# Editing a minibinder against a Nocardioidaceae cupin

The target is a cupin from Nocardioidaceae: MHIHREDESQTVYGGNFVGEVHLEMLDEAEDESKPDIARVSFEGAAVTHWHSHPGGQRLLILDGRARVGTESDGELQLEPGSFVYTPPGERHYHGSAQDGGCTMLAVTWGTTDWEDQTPPTIDTELDHHHNATTRSTK

The starting minibinder: NRSRLRSRERMEELLEELERLAERIERAESDEEKYDLLEELLDVADEEGFGIDVDEVDSEGDTVEEYVLKLARYSIRNVKFQMKM

Predicted structure:
């Protein structure tokens, strides 16, 4: 049995993230059949770029309000306790849905395929509300 | 797709270069050379968009060698973590 105690998180700036993110690697894969497990804290409205995972990814929302987006489903907001599975090869992004941040447990298989493309702004949520209102009033 | 392979290859090549610079830091005999190599390591990472906040690394009680290697490892870890996310 191994216990992860008093770990050093690493602040990440730029690269494959928009805004400030703190990464804490809880368990590192020995090979591609095993996942990397991280606690990820998105400060403010921080978010990942679009990306995909060769072996897929699982997310558990631990704190704050998250947003997760795919091409087919669009963006969804998620509360703590929500569980997300992105299958192998599915392009997606995830991060904070609010200026107050969010924290996730991320379980990821394989080396991530990052894109330079940034996700939609938070204003995408207002566009969704606007579209629904338009249908209702017409 | 070629864009995906190129991005992964870019991060792998960056990681290799940072590791080589860290090895040179370990072998350097003077503090001045260690700091010069660290500056090169951090500049290489920052040029690719993988900069770090050096103020997050506590230097109290460290020798120059210990502190320089902490920063080099912190920069390398940033790239590795992003590859695993």
């Amino acid at each position: 049995m191994h216990i992860h105690r008093e770990d050093e998180s690493q602040t990440v700036y730029g690269g494959n993230f928009v805004g400030e993110v703190h990464l804490e690697m809880l368990d590192e894969a020995e090979d591609e059949s095993k996942p990397d497990i991280a606690r990820v804290s998105f400060e403010g409205a921080a978010v990942t770029h679009w990306h995909s995972h060769p072996g897929g990814q699982r997310l558990l929302i631990l704190d704050g309000r998250a947003r997760v987006g795919t091409e087919s489903d669009g963006e969804l907001q998620l509360e703590p306790g929500s569980f997300v599975y992105t299958p192998p090869g599915e392009r997606h992004y995830h991060g904070s849905a609010q200026d107050g941040g969010c924290t996730m447990l991320a379980v990821t298989w394989g080396t991530t395929d990052w894109e330079d493309q940034t996700p939609p702004t938070i204003d995408t949520e207002l566009d969704h509300h606007h579209n629904a209102t338009t249908r209702s009033t017409k | 797709n070629r864009s995906r392979l190129r991005s992964r290859e870019r991060m792998e090549e960056l990681l290799e270069e940072l590791e080589r610079l860290a090895e040179r830091i370990e072998r350097a005999e003077s503090d001045e050379e260690k700091y010069d190599l660290l500056e090169e390591l951090l500049d290489v990472a920052d040029e690719e968009g993988f900069g770090i906040d050096v103020d997050e690394v506590d230097s109290e009680g460290d020798t120059v060698e210990e502190y320089v290697l902490k920063l080099a490892r912190y920069s390398i870890r940033n790239v590795k973590f992003q590859m695993k996310m």

However plausible they look, the structures and binding effects described here are computed predictions, not measurements.

## Candidate 1

Problem: Would Gln82Lys strengthen how the binder grips the target?

Solution: No, it is predicted to weaken the grip greatly. In the binder's third helix, Gln82 rests against target Val12 and Phe17 and hydrogen-bonds to Asn16 and, through its own backbone, Trp114. With lysine, no reliable bound arrangement emerges. A long, charged side chain probably suits this partly hydrophobic site less than a neutral amide does. The starting design remains the baseline.

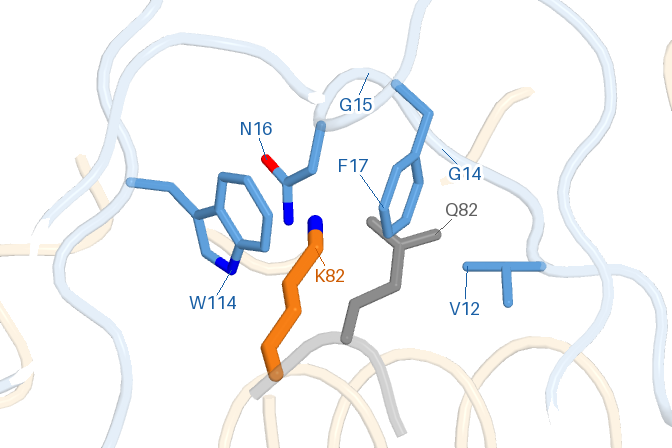
Gln82Lys, with the old side chain in gray, the new one in orange, and target residues including Val12, Asn16, Phe17 and Trp114 in blue. Throughout, dashed lines are the polar contacts of just the one model drawn; the description keeps to bonds found in a majority of the models.

## Candidate 2

Problem: Would swapping the baseline for the Gly51Asp variant improve our design?

Solution: No, the prediction is a lateral change. Binder Gly51, in a loop, only grazes target Tyr13, and aspartate finds no lasting partner. Little is lost or gained, and the edit is dropped.

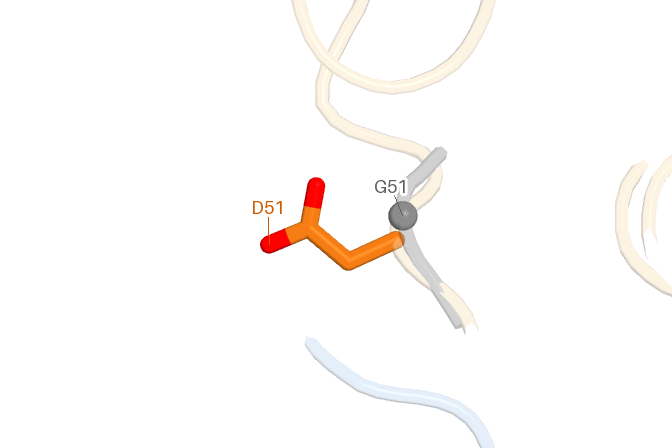
Gly51Asp, with no target residue near enough to be drawn.

## Candidate 3

Problem: What does Lys84Asn do to affinity for the target?

Solution: It reduces predicted affinity. Lys84, in the binder's third helix, lies against target Met25 and Asp36 and forms salt bridges with Glu28 and Asp36. Asparagine still touches target Asp36 but has no charge to pair with it. A new backbone hydrogen bond from binder Asn78 to target Gln10 apparently cannot make up the loss, so Lys84 stays.

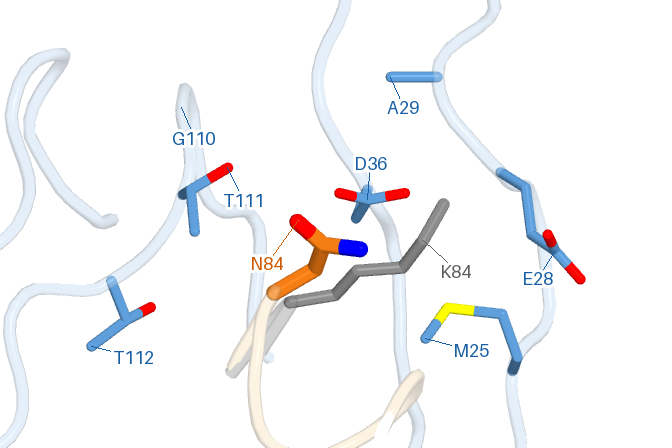
Lys84Asn, with target residues including Met25, Glu28 and Asp36.

## Candidate 4

Problem: Are Ser7Tyr, Gln82Tyr and Met83His together favourable or unfavourable for binding?

Solution: Strongly unfavourable, as modelled. In the baseline, first-helix Ser7 hydrogen-bonds to the backbone of target Trp114, Gln82 sits by target Val12, Asn16 and Phe17, and Met83 leans on target Thr111. The variant has no dependable placement on the target. The new rings may crowd these sites, but no single edit can be blamed. None is kept.

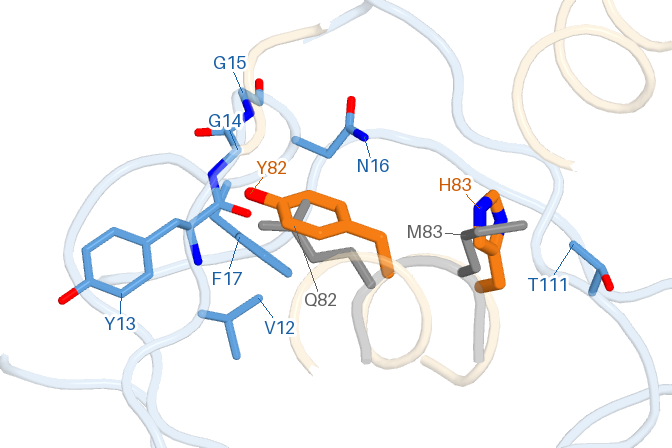
Gln82Tyr and Met83His, with target residues including Val12, Asn16, Phe17 and Thr111.

## Candidate 5

Problem: Would Glu56Asp, Tyr74Lys and Lys84Glu tighten the binder's grip?

Solution: No, the computed grip weakens. Glu84 still touches target Met25 and Asp36, but puts a negative charge beside the target's Glu28 and Asp36. In the binder's loop, the shorter Asp56 loses the hydrogen bond to target Thr11, while third-helix Lys74 preserves tyrosine's contacts with target Gln10. Repulsion at position 84 would fit the Lys84Asn result, though it is not isolated here. The baseline stands.

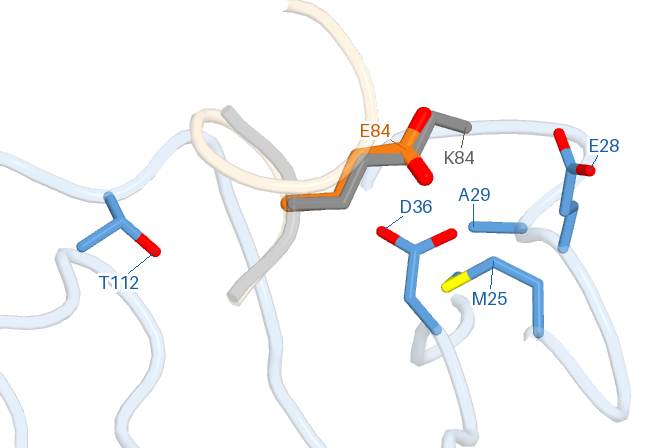
Lys84Glu, with target residues including Met25, Glu28 and Asp36.

## Candidate 6

Problem: Would the Met83Asn variant be an improvement on the baseline?

Solution: No, it is a predicted setback. Near the end of the binder's third helix, Met83 lies against target Thr111 and makes a backbone-to-backbone hydrogen bond with Thr112. Asparagine only brushes them. Binder residues 4 to 6 gain contacts with target Trp114, Glu115 and Asp116, while binder Glu56 loses its hydrogen bond to target Thr11. Methionine may help seat the backbone, and it is retained.

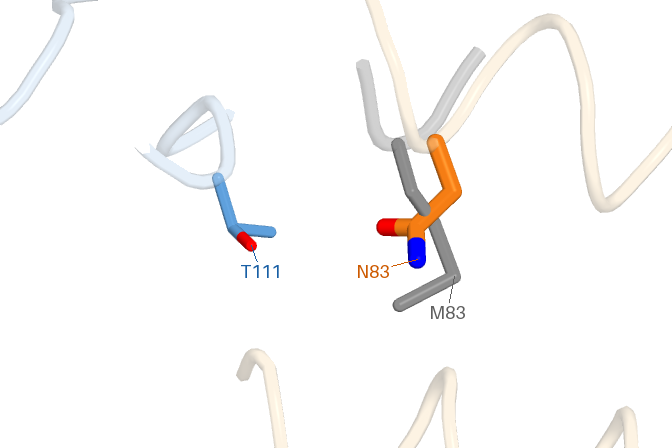
Met83Asn, with target Thr111.

## Candidate 7

Problem: A basic question: how does Arg77Ala affect affinity?

Solution: It lowers the expected affinity. Arg77, in the binder's third helix, rests on target Gln10, whereas alanine makes no persistent contact. Elsewhere, binder Arg8 loses its hydrogen bond to target Thr111 and its salt bridge with Asp113, and binder Gly49 loses its backbone bond to target Gly15. The long side chain may therefore steady the binder's overall position. Arg77 stays.

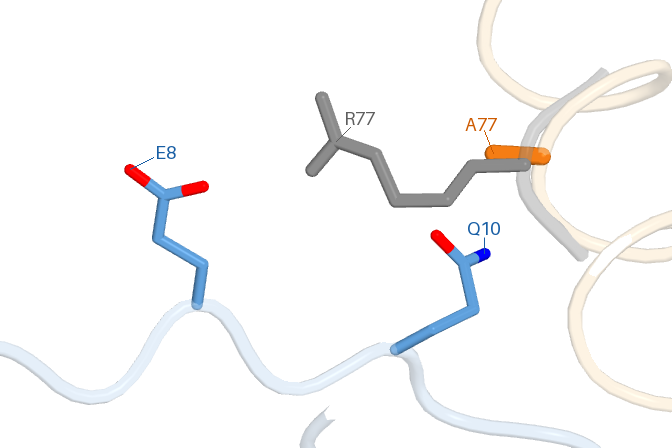
Arg77Ala, with target Glu8 and Gln10.

## Candidate 8

Problem: Is Gly49Val with Asp53Ser favourable or unfavourable for binding?

Solution: Neither; the pair looks neutral in the prediction. In the binder's loop, Val49 gives up glycine's backbone hydrogen bond to target Gly15, and position 53 trades contact with target Tyr13 for Thr11. Other contacts come and go, including a new backbone bond between binder Gly51 and target Tyr13. Gains and losses seem to cancel, and neither edit is carried forward.

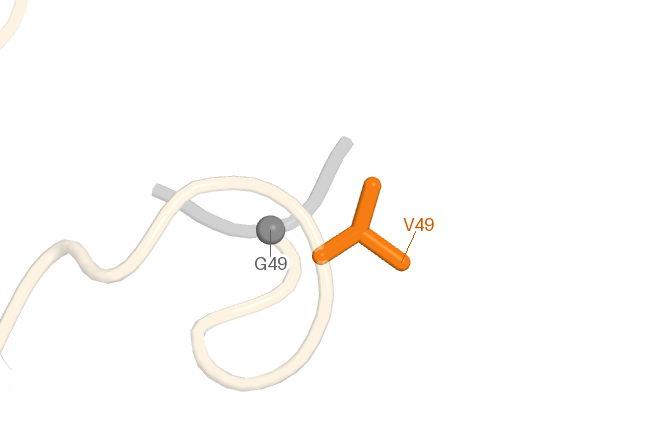
Gly49Val, with no target residue close enough to appear.

## Candidate 9

Problem: Would Phe50Asp and Met85Lys strengthen the binder's hold on the target?

Solution: No, the predicted hold is far weaker. Binder Phe50, in the loop, lies against target Gly15, and the terminal Met85 nestles among target Phe17, Leu23 and Val40. With both replaced, no convincing complex is found. Putting a charge into that hydrophobic pocket is a likely cost, although Phe50Asp may contribute too. Both edits are dropped.

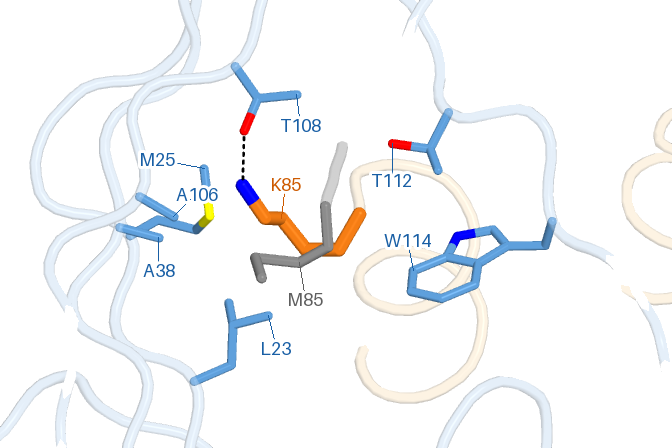
Met85Lys, with target residues including Leu23, Met25, Thr108 and Trp114.

## Candidate 10

Problem: Would a variant with Glu12Arg, Phe50Tyr and Phe81Asn improve on the baseline?

Solution: Yes, it is a predicted improvement. Tyr50 keeps the contact with target Gly15 and adds a hydrogen bond to Asn16, plausibly through its hydroxyl. In the third helix, Phe81 touches target Gln10, Leu23 and Met25, while its replacement hydrogen-bonds to Gln10 and stays against Met25. First-helix Arg12 just reaches target Thr111, where glutamate has no stable contact, and binder Arg6 gains a salt bridge with target Asp113.

The added polar pairings may explain the gain, but the credit belongs to the set. All three edits enter the baseline.

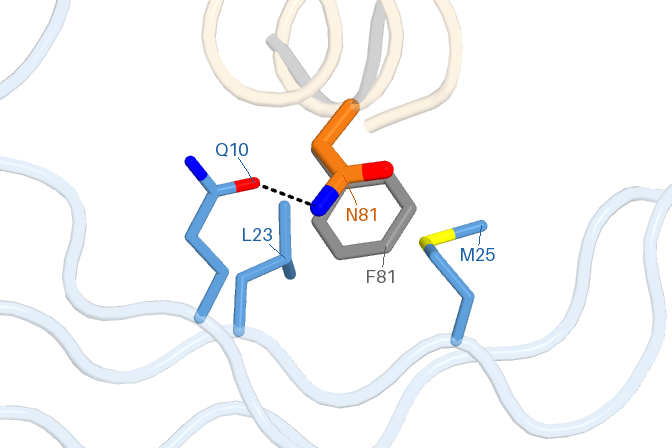
Phe81Asn, with target Gln10, Leu23 and Met25.

## Candidate 11

Problem: What do the binder edits Arg6Pro and Asp36Arg do to affinity?

Solution: They raise the computed affinity. Proline, just before the first helix, gives up the salt bridge with target Asp113, and binder position 36, in the second helix, has no lasting target contact before or after. These local changes do not explain the gain. It may be indirect, since binder Ile52 and Tyr74 now rest against target Tyr13, with Tyr74 also hydrogen-bonding to it. Both edits join the baseline.

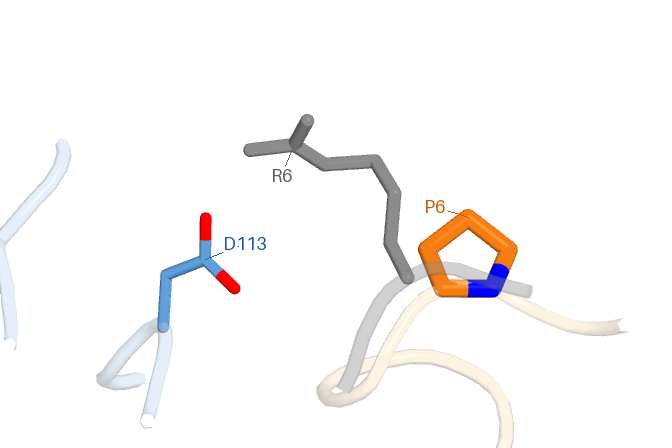
Arg6Pro, with target Asp113.

## Candidate 12

Problem: Are Asn81Trp and Gln82Trp favourable or unfavourable for binding?

Solution: Very unfavourable, according to the prediction. Trp81 spreads over target Gln10, Leu23 and Met25 but lacks asparagine's hydrogen bond to Gln10. Trp82 also touches more of the target, yet loses the hydrogen bond to Asn16. Binder Arg77 loses its salt bridge with target Glu28, and binder Met85 leaves target Phe17. The bulky rings appear to unsettle their neighbours, and neither is kept.

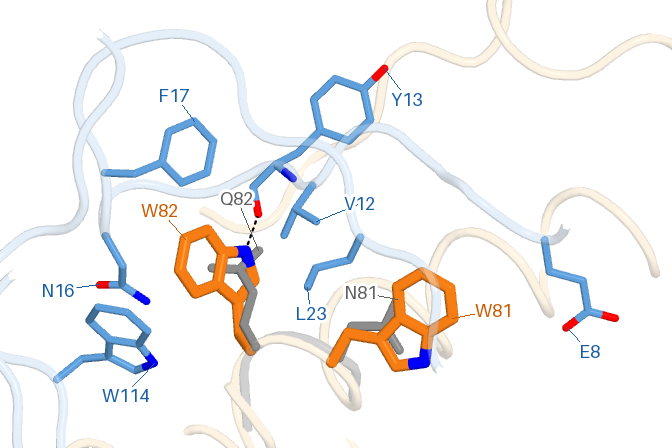
Asn81Trp and Gln82Trp, with target residues including Val12, Asn16, Phe17, Leu23 and Trp114.

## Candidate 13

Problem: Would Lys80Leu, Asn81Ser and Met85Ala give the binder a firmer grip?

Solution: No, the modelled grip is much weaker. Leu80 loses lysine's faint contact with target Glu28, and Ser81 merely skims target Gln10 and Leu23, without asparagine's hydrogen bond. Ala85 still meets target Leu23 but no longer reaches Phe17 or Val40. An underfilled pocket is a reasonable suspect, though the edits are not tested separately. The baseline is unchanged.

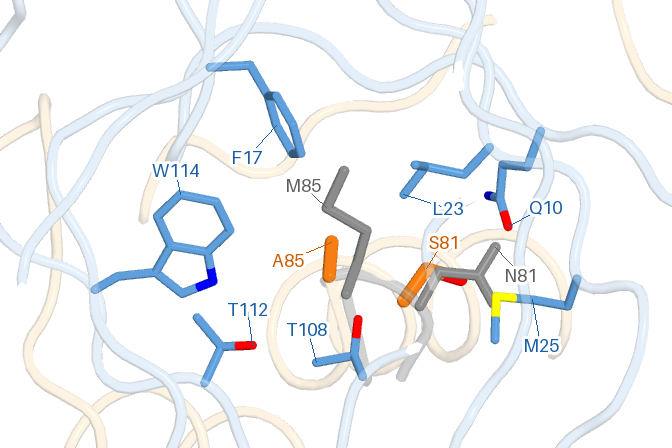
Met85Ala and Asn81Ser, with target residues including Gln10, Phe17, Leu23 and Met25.

## Candidate 14

Problem: Would exchanging the baseline for the Gln82Asn variant improve our design?

Solution: Yes, an improvement is predicted. Asparagine, shorter by one methylene group, preserves the hydrogen bonds to target Tyr13, Asn16 and Trp114 while giving up glutamine's contact with Val12 and Phe17. Binder Tyr50 now touches target Gly14, and binder Asn81 loses its hydrogen bond to target Gln10. The contacts alone do not account for the gain; perhaps the compact amide makes its bonds with less strain. Gln82Asn enters the baseline.

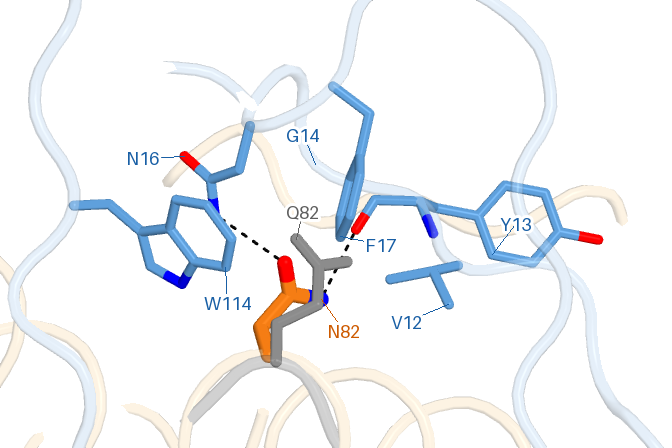
Gln82Asn, with target residues including Tyr13, Asn16, Phe17 and Trp114.

## Candidate 15

Problem: What happens to affinity with Ile52Trp, Lys84Arg and Met85Phe?

Solution: Predicted affinity falls. Phe85 keeps methionine's hydrophobic partners and also reaches target Phe42, Thr48 and Trp114. Arg84 retains the salt bridges but loses lysine's hydrogen bond to the backbone of target Ala29. In the loop, Trp52 meets target Tyr13 as isoleucine does, yet binder Asp53 and Tyr74 lose their hold on that residue. Added bulk may disturb the fit, though which edit matters is unresolved. All three are dropped.

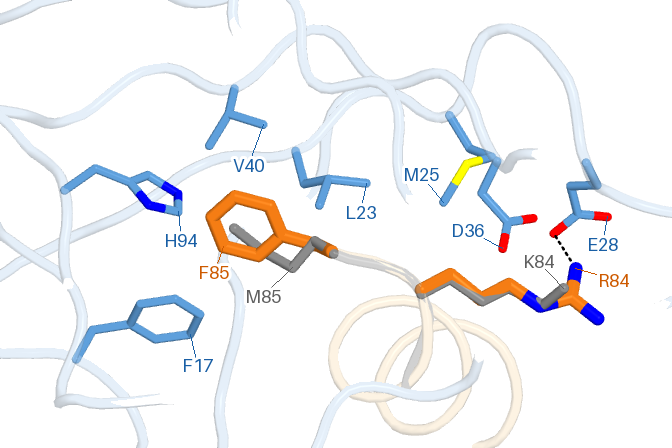
Met85Phe and Lys84Arg, with target residues including Phe17, Leu23, Glu28, Asp36 and Val40.

## Candidate 16

Problem: Is Ser7Arg favourable or unfavourable for binding?

Solution: Neither; its computed effect is about neutral. Binder Ser7 hydrogen-bonds to target Asp113 and the backbone of Trp114. Arginine stays against Trp114 but exchanges those bonds for a hydrogen bond to target Asn16 and a salt bridge with Asp116. The trade seems even, and Ser7 stays.

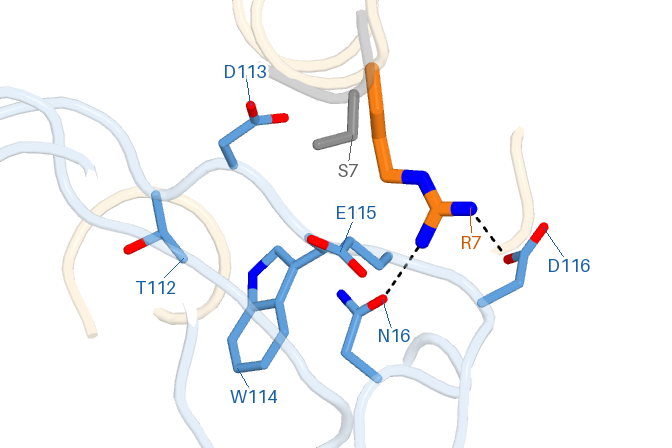
Ser7Arg, with target residues including Asn16, Asp113, Trp114 and Asp116.

## What this target wants from a binder

The best design overall is candidate 14, which carries Arg6Pro, Glu12Arg, Asp36Arg, Phe50Tyr, Phe81Asn and Gln82Asn. It is predicted to be far better than the start, and its interface is modelled with confidence.

Its sequence: NRSRLPSRERMRELLEELERLAERIERAESDEEKYRLLEELLDVADEEGYGIDVDEVDSEGDTVEEYVLKLARYSIRNVKNNMKM

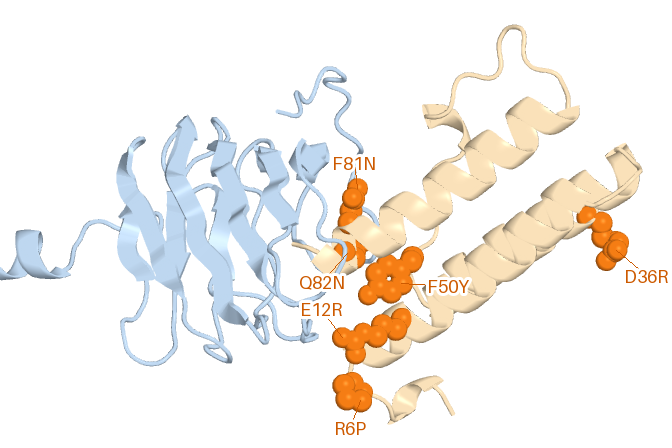
The whole final complex, with the target in pale blue, the binder in pale orange, and side chains that differ from the start as orange spheres.

The predictions favour an interface anchored by the end of the binder's third helix. Position 82 does best with a small neutral amide, hydrogen-bonded to target Tyr13 and Asn16. Position 83 prefers methionine to asparagine against target Thr111, and position 77 prefers arginine to alanine beside target Gln10. Position 84 wants a positive charge for target Glu28 and Asp36. Methionine at 85 suits the hydrophobic pocket of target Phe17, Leu23 and Val40, although its replacements are tested only alongside other edits.

Around this anchor, the favoured design pairs binder Tyr50 with target Asn16, gathers binder Ile52 and Tyr74 around target Tyr13, and lays the first helix along target Thr111 to Trp114. Binder positions 7, 49, 51 and 53 tolerate the replacements tried.

The predictions argue against lysine at 82 and against removing the positive charge at 84. With less certainty, because the edits come in groups, they also discourage aromatic rings at 82, a negative charge at 84, and charged, tiny or bulkier side chains at 85. They favour side chains matched to each site in size and polarity over those that simply touch more of the target.